The target is a CHC2 zinc finger domain-containing protein from Leptospira, possibly just one domain of it.

Target sequence: MSNPPRPTLEELKRTVDLASLVRSYGVELKNHGKNLVGRCPFHEDKTPSFVVTPTKNLWHCMGACQTGGSAIDFVMKKEGVRIREAI

Starting nanobody, numbered sequentially like the target: QVQLVESGGGLVQPRGSLRLSCAASGFTSSILVMSWYRQAPGKEREMVSTILSDGDLTNYSDSVKGRFTISRDNAKNTVYLHMNSLKPEDTAVYYCNANLGYSRPWGQGTQVTVSS

Computed backbone of the complex, before any changes:
Amino acid sequence: MSNPPRPTLEELKRTVDLASLVRSYGVELKNHGKNLVGRCPFHEDKTPSFVVTPTKNLWHCMGACQTGGSAIDFVMKKEGVRIREAI
Amino acid sequence: QVQLVESGGGLVQPRGSLRLSCAASGFTSSILVMSWYRQAPGKEREMVSTILSDGDLTNYSDSVKGRFTISRDNAKNTVYLHMNSLKPEDTAVYYCNANLGYSRPWGQGTQVTVSS
């Protein structure tokens, strides 16, 4: 039986504060209006381009990656799972 | 579903200007980010510009910085790409993209041709 990480994937989807999760991976986030902004953890860039939108609990890289998603998408990308194959 | 329709492409002389539009319809409240990409013949599709759904932050590729401006009209769910100082190198099909987290729908593209 192929279980996702117990029960963290389902709970990540529903209950995890994304900003806290992102910070737990070592990403510094600073306030920028309604958003939190930092350096993208998935590519090297000199300009902060990683955005967390707390009201939607979603993230997006505005730099080289140009990808985004939920807490599950963030964890899958940090753990090396390709976005296209996450489903 | 979100649907994206680009418009505003055409033939333009060097140093000319164009404004592209990307109208979004459907479940647009779930859009996080809207972007413009372009693909010239024989090249890979490349990012041109990106705008947060709230209009707070924008980003540009180095090749267009200072010449192109992305903007958004929240009421119309439409994103614009204002292209100035156009060069033959800007000739490409320009695609609009929306990021919803769970999917990334694309428009069909609009051709921009800058004559030499």
């Amino acid at each position: 039986m192929s279980n996702p990480p117990r029960p963290t994937l389902e709970e990540l989807k529903r209950t995890v504060d994304l900003a806290s999760l992102v910070r737990s991976y070592g990403v510094e986030l600073k306030n920028h209006g309604k958003n939190l902004v930092g350096r993208c953890p998935f590519h090297e860039d000199k300009t902060p381009s990683f955005v967390v939108t707390p009201t939607k609990n979603l993230w997006h890289c505005m730099g080289a990656c140009q990808t985004g998603g939920s807490a599950i998408d963030f964890v899958m990308k940090k753990e090396g799972v390709r976005i296209r194959e996450a489903i | 579903q979100v649907q994206l329709v680009e418009s505003g492409g055409g033939l333009v002389q060097p140093r000319g200007s164009l404004r592209l539009s990307c109208a979004a319809s459907g479940f647009t409240s779930s859009i996080l980010v809207m972007s413009w990409y372009r693909q010239a013949p024989g090249k890979e599709r490349e990012m041109v510009s990106t705008i947060l759904s709230d209009g707070d932050l924008t980003n540009y590729s180095d090749s267009v910085k200072g010449r192109f401006t992305i903007s958004r009209d929240n009421a119309k769910n439409t994103v614009y790409l204002h292209m100035n100082s156009l060069k033959p190198e800007d000739t490409a099909v320009y695609y609009c993209n929306a990021n919803l987290g769970y999917s990334r729908p694309w428009g069909q593209g609009t051709q921009v041709t800058v004559s030499s």

Nothing here was measured: the structures and all effects on binding are computed predictions.

The first step swaps binder leucine 57 to phenylalanine, which is predicted to be tolerated. This CDR2 leucine packs against target His32 and Met62. The variant cannot be placed reliably, so whether the ring does likewise is unknown. Leucine stays.

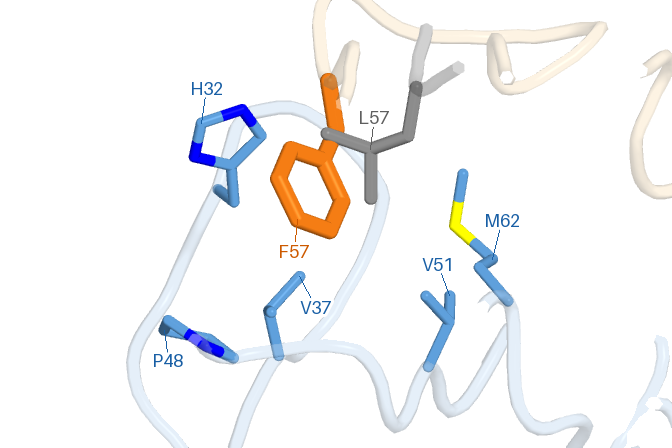
Leucine 57 to phenylalanine near target His32 and Met62, with old side chains gray, new ones orange and target residues blue. Here and below, any dashes link polar atoms that lie close in one sampled model; a bond that most other predictions lack is treated as absent in the text.

Next come asparagine 59 to leucine and asparagine 99 to serine, and predicted affinity decreases. Asn59 in CDR2 hydrogen-bonds to the target's Met62 backbone, and Asn99 in CDR3 to its His60. Leucine has no polar group and serine has less reach, but the variant's pose is uncertain and either could be responsible. Both are dropped.

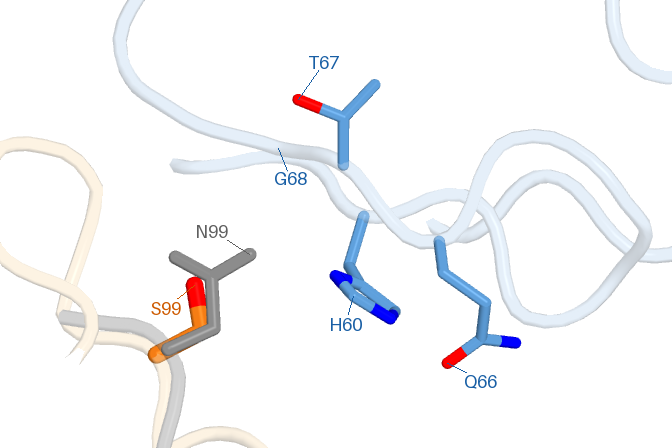
Asparagine 99 to serine, overlaid on the earlier pose, near target His60 and Gln66.

Three CDR2 swaps, leucine 52 to valine, serine 53 to aspartate and threonine 58 to phenylalanine, leave predicted affinity about level. Position 52 trades target Asn35 and Val51 for Met62, the hydrogen bond from 53 to target Lys56 becomes a salt bridge, and 58 still only grazes Met62. The starting design remains the reference.

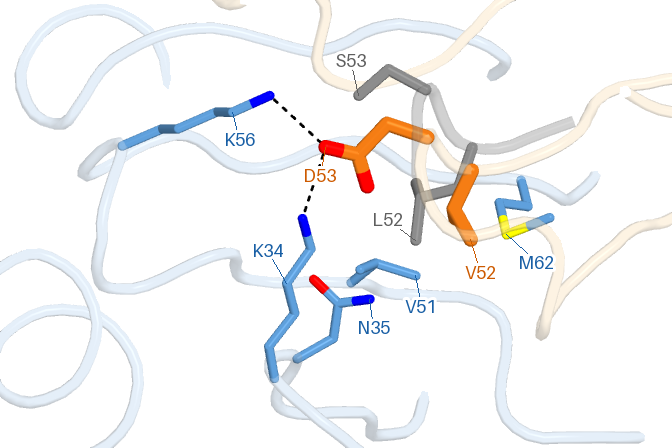
Leucine 52 to valine and serine 53 to aspartate near target Val51, Lys56 and Met62.

Combining leucine 32 to histidine, leucine 52 to valine and asparagine 59 to tyrosine gives a large predicted gain. In CDR1, Leu32 packed only on target Leu58. Histidine, both flat and polar, adds packing on target Thr53, Lys56 and Trp59 and a hydrogen bond to that threonine. Val52 moves onto target Met62, while Tyr59 lies against Ser49 and Met62 and bonds to the Pro48 backbone.

Elsewhere, binder Asp54 picks up a hydrogen bond to target Thr55 and a salt bridge to Lys56, and framework Tyr37 bonds to target Gln66, although binder Ile31 and Thr50 lose hydrogen bonds. The three swaps share the credit and make this the best design so far.

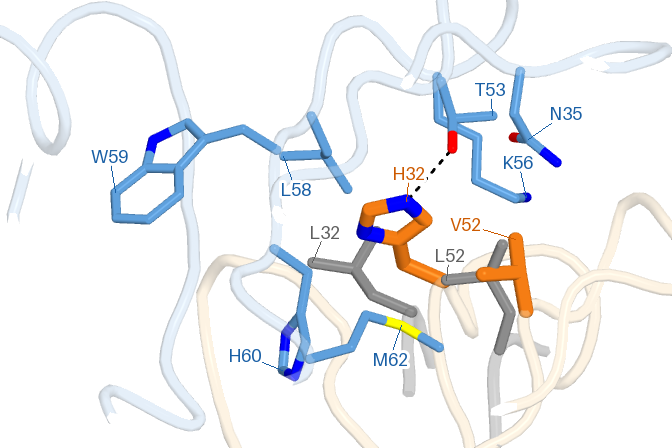
Leucine 32 to histidine and leucine 52 to valine near target Thr53, Leu58, Trp59 and Met62.

Changing isoleucine 31 to aspartate, histidine 32 to serine and leucine 57 to histidine is predicted to be very damaging. Ile31 hardly meets the target, but binder His32 is well engaged and Leu57 now rests on target His32, Asn35, Val37 and Val51. Disturbing those two patches is a plausible cause, though no dependable pose confirms it. None is kept.

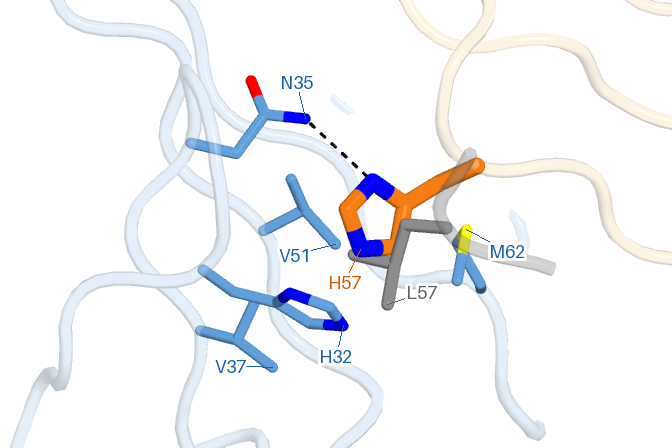
Leucine 57 to histidine near target His32, Asn35, Val37 and Val51.

With glycine 55 to leucine and leucine 57 to valine, predicted affinity is much lower. Gly55 in CDR2 skims target Asn35 and may lack room for a side chain, while valine shortens the reach of position 57. The new contacts are unresolved, and the pair is discarded.

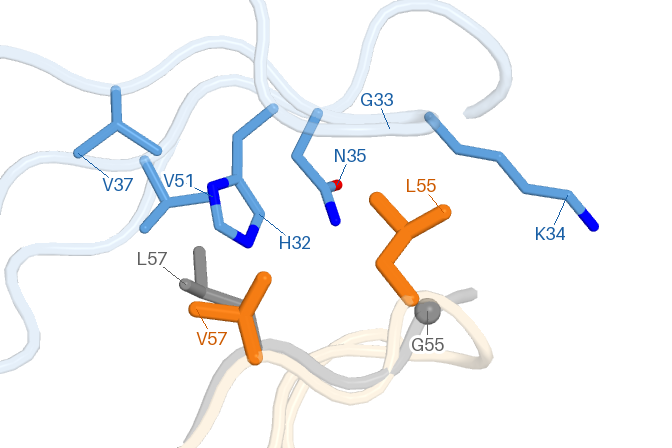
Glycine 55 to leucine and leucine 57 to valine, overlaid on the earlier pose, near target Lys34, Asn35 and Val51.

Valine 52 to threonine, aspartate 54 to glycine and arginine 104 to threonine together are expected to reduce affinity. Thr52 still packs on target Met62, but Gly54 gives up the bonds to Thr55 and Lys56, and Thr104 in CDR3 loses arginine's bond to the Gln66 backbone. New hydrogen bonds from binder Ile31 and Asp56 apparently fail to compensate, so these swaps are dropped.

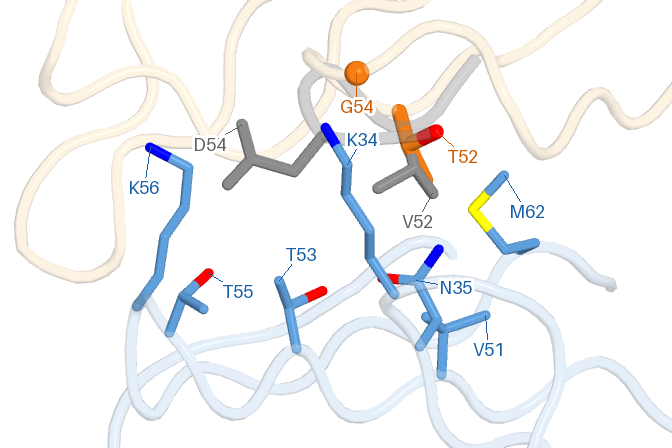
Valine 52 to threonine and aspartate 54 to glycine near target Thr55, Lys56 and Met62.

Histidine 32 to glutamine, alone, is a predicted loss. Glutamine keeps the hydrogen bond to target Thr53 and adds one to the Leu58 backbone. However, it no longer packs on Lys56, and binder Asp54 loses its bond to target Thr55. The ring's shape seems to matter beyond hydrogen bonding, and histidine stays.

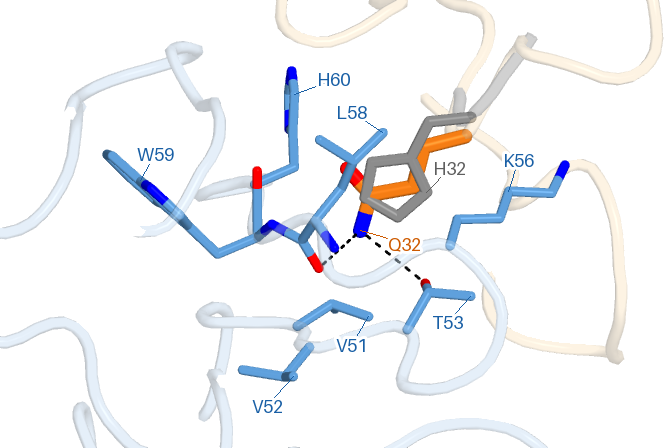
Histidine 32 to glutamine near target Thr53, Lys56, Leu58 and Trp59.

The following step, threonine 50 to glutamine, is predicted to be advantageous. Both residues pack on target Met62 from CDR2, but the longer glutamine also reaches Gln66 with a hydrogen bond, the likely benefit. Binder Val33 takes over from Val52 against Met62, and Tyr59 shifts from target Ser49 to Val51. This becomes the best design so far.

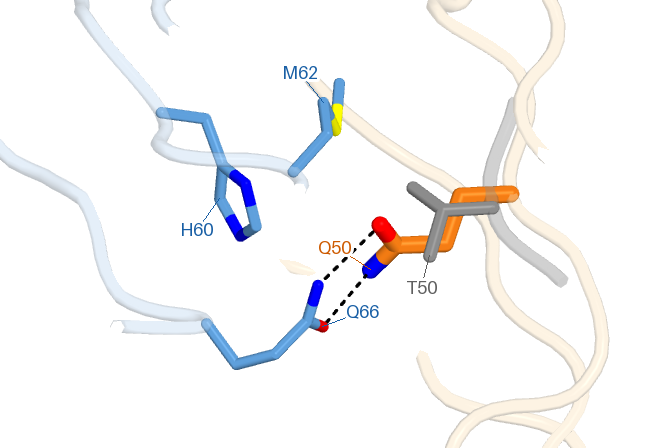
Threonine 50 to glutamine near target His60, Met62 and Gln66.

For valine 52 to leucine, tyrosine 59 to asparagine and leucine 100 to glycine, predicted affinity is lower. Leu52 gains packing on target Asn35 and Met62, and Asn59 exchanges tyrosine's Val51 contact for a bond to the Met62 backbone. Position 100 stays peripheral. Binder Val33 and Gln50 come off Met62, and framework Met47 off Gln66, which may explain the result. All three are set aside.

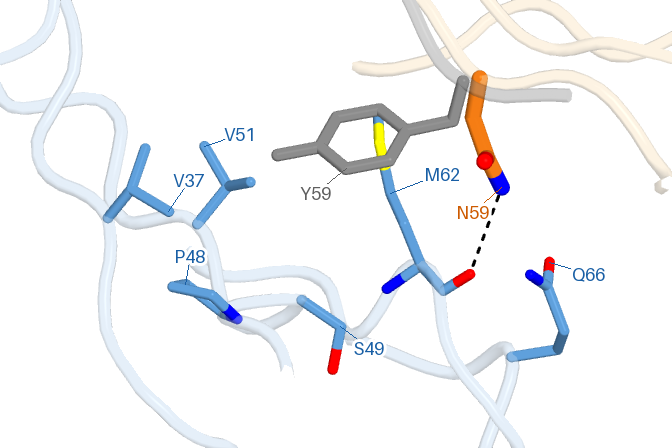
Tyrosine 59 to asparagine near target Val51 and Met62.

Pairing valine 33 to tyrosine with aspartate 54 to asparagine brings a large predicted loss. Val33 in CDR1 sits against target His60 and Met62, where tyrosine may be too bulky, and neutral asparagine cannot form a salt bridge with Lys56. Without a trustworthy pose, both explanations are tentative. Neither swap is kept.

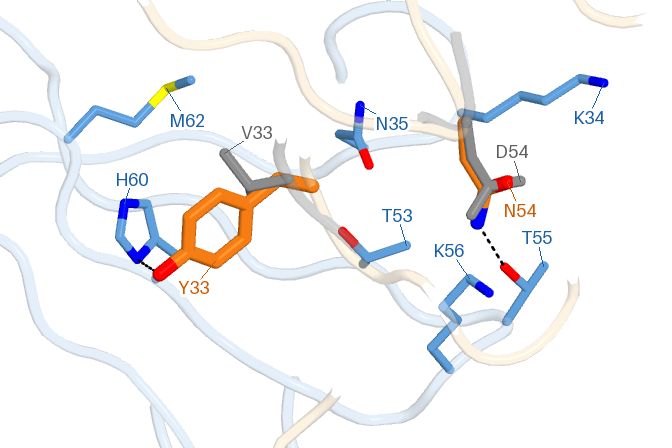
Valine 33 to tyrosine and aspartate 54 to asparagine near target Lys56, His60 and Met62.

When leucine 57 to valine is made alone, predicted affinity decreases. Valine still packs on target His32 and Asn35, exchanging Val51 for Val37 and Met62. Meanwhile binder Asp54 leaves target Thr53, Thr55 and Lys56 to pair with Lys34, suggesting that the shorter side chain lets CDR2 settle differently. Leucine is retained.

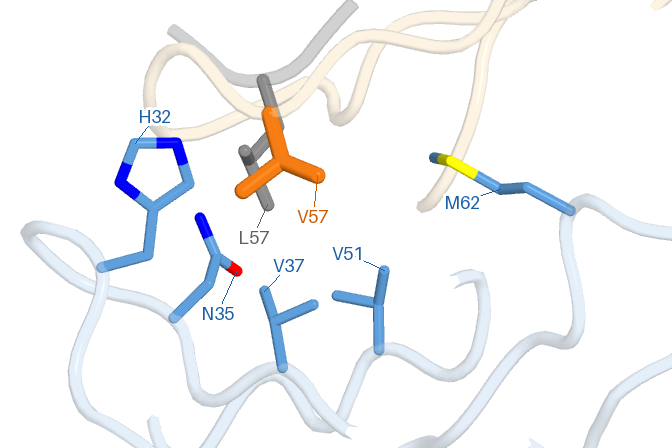
Leucine 57 to valine near target His32, Asn35, Val37 and Val51.

Serine 29 to aspartate is predicted to be tolerated, with no clear change. Either residue only brushes target Lys56 from CDR1, so the added charge finds no salt bridge. Serine stays.

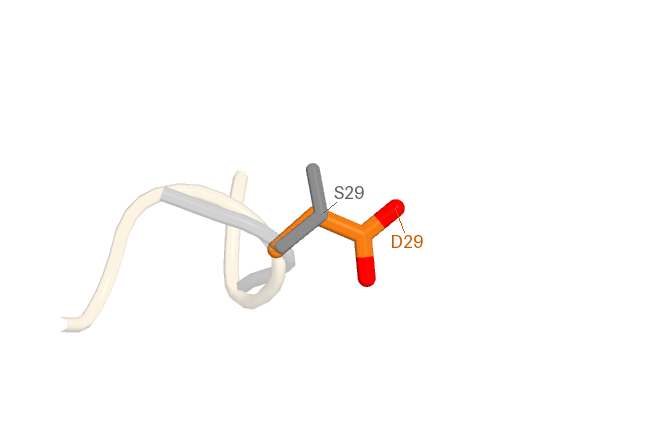
Serine 29 to aspartate, with no target residue close enough to draw.

Valine 33 to alanine is expected to reduce affinity sharply. Removing two methyl groups probably leaves a gap against target His60 and Met62, although the variant's placement is uncertain. Valine is kept.

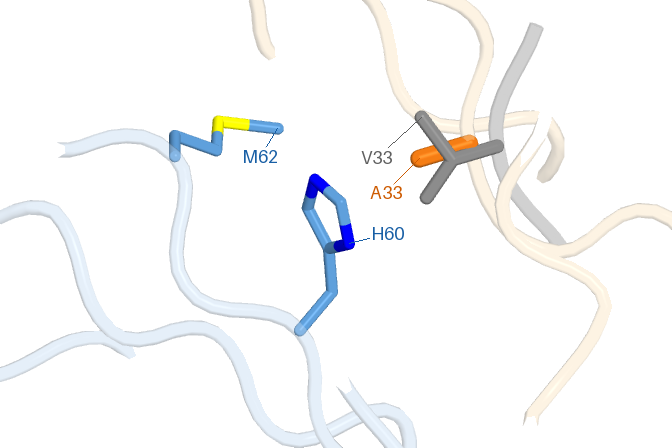
Valine 33 to alanine near target His60 and Met62.

With serine 53 to threonine and glycine 101 to valine, predicted affinity increases. Binder Thr53 makes only a glancing contact with target Lys56, where serine had no stable one. In CDR3, Val101 packs on target Leu58, which glycine scarcely reached. That hydrophobic contact is the likelier contributor, but the swaps are not separated. Both join the best design so far.

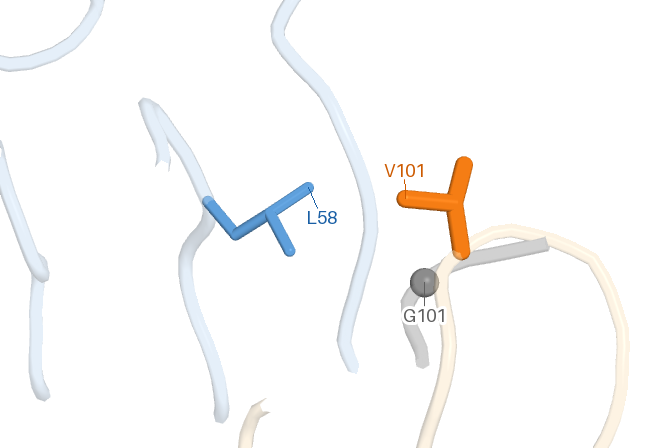
Glycine 101 to valine beside target Leu58.

Histidine 32 to phenylalanine, glycine 55 to glutamine and arginine 104 to tyrosine are together predicted to be highly damaging. Phenylalanine cannot supply histidine's hydrogen bond to target Thr53, and glutamine adds bulk near Lys34 and Asn35. Arg104 by now hardly touches Gln66. No reliable pose helps divide the blame, and all are dropped.

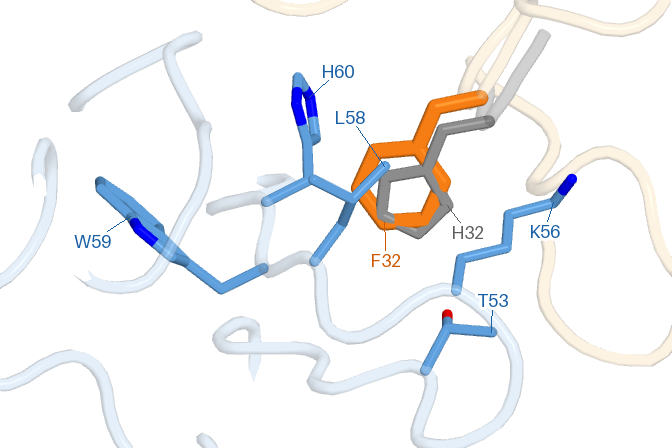
Histidine 32 to phenylalanine near target Thr53, Lys56, Leu58 and Trp59.

After threonine 53 to serine and glycine 55 to tyrosine, predicted affinity is far lower. Position 53 remains marginal, and Tyr55 gains packing on target Lys34. Yet neighboring Asp54 loses its backbone bond to target Asn35 and its packing on Thr53 and Lys56, so the ring may distort the turn. The pair is rejected.

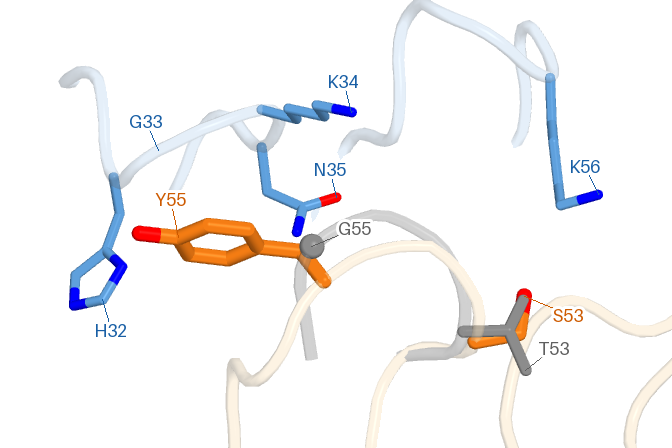
Threonine 53 to serine and glycine 55 to tyrosine near target Lys34, Asn35 and Lys56.

The best design overall carries His32, Gln50, Val52, Thr53, Tyr59 and Val101. Its predicted affinity is far higher than the start's, and its interface is confidently modelled.

Final sequence: QVQLVESGGGLVQPRGSLRLSCAASGFTSSIHVMSWYRQAPGKEREMVSQIVTDGDLTYYSDSVKGRFTISRDNAKNTVYLHMNSLKPEDTAVYYCNANLVYSRPWGQGTQVTVSS

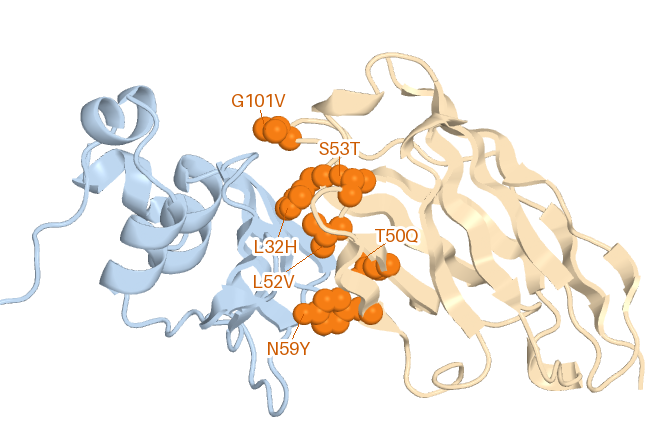
The final complex, target pale blue and binder pale orange, with changed side chains as orange spheres.

Against this target, the predictions favor a polar ring at binder position 32, histidine, to bond to target Thr53 and pack on Lys56, Leu58 and Trp59. They favor valine at 33 against His60 and Met62, and glutamine at 50 to reach Gln66 alongside framework Tyr37 and Met47. CDR2 does best with an acidic Asp54 facing target Thr55 and Lys56, and Leu57 on target His32, Asn35 and Val51. Tyr59 on Val51 and Met62, Asn99 on His60 and Val101 on Leu58 complete the interface, though these positions and 54 were only varied in combinations.

The predictions argue against shrinking binder Val33 or Leu57, replacing its His32 or removing the charge at 54. Gly55 is also best left alone, since every variant with a side chain there shows a large predicted loss, though each carries other swaps too.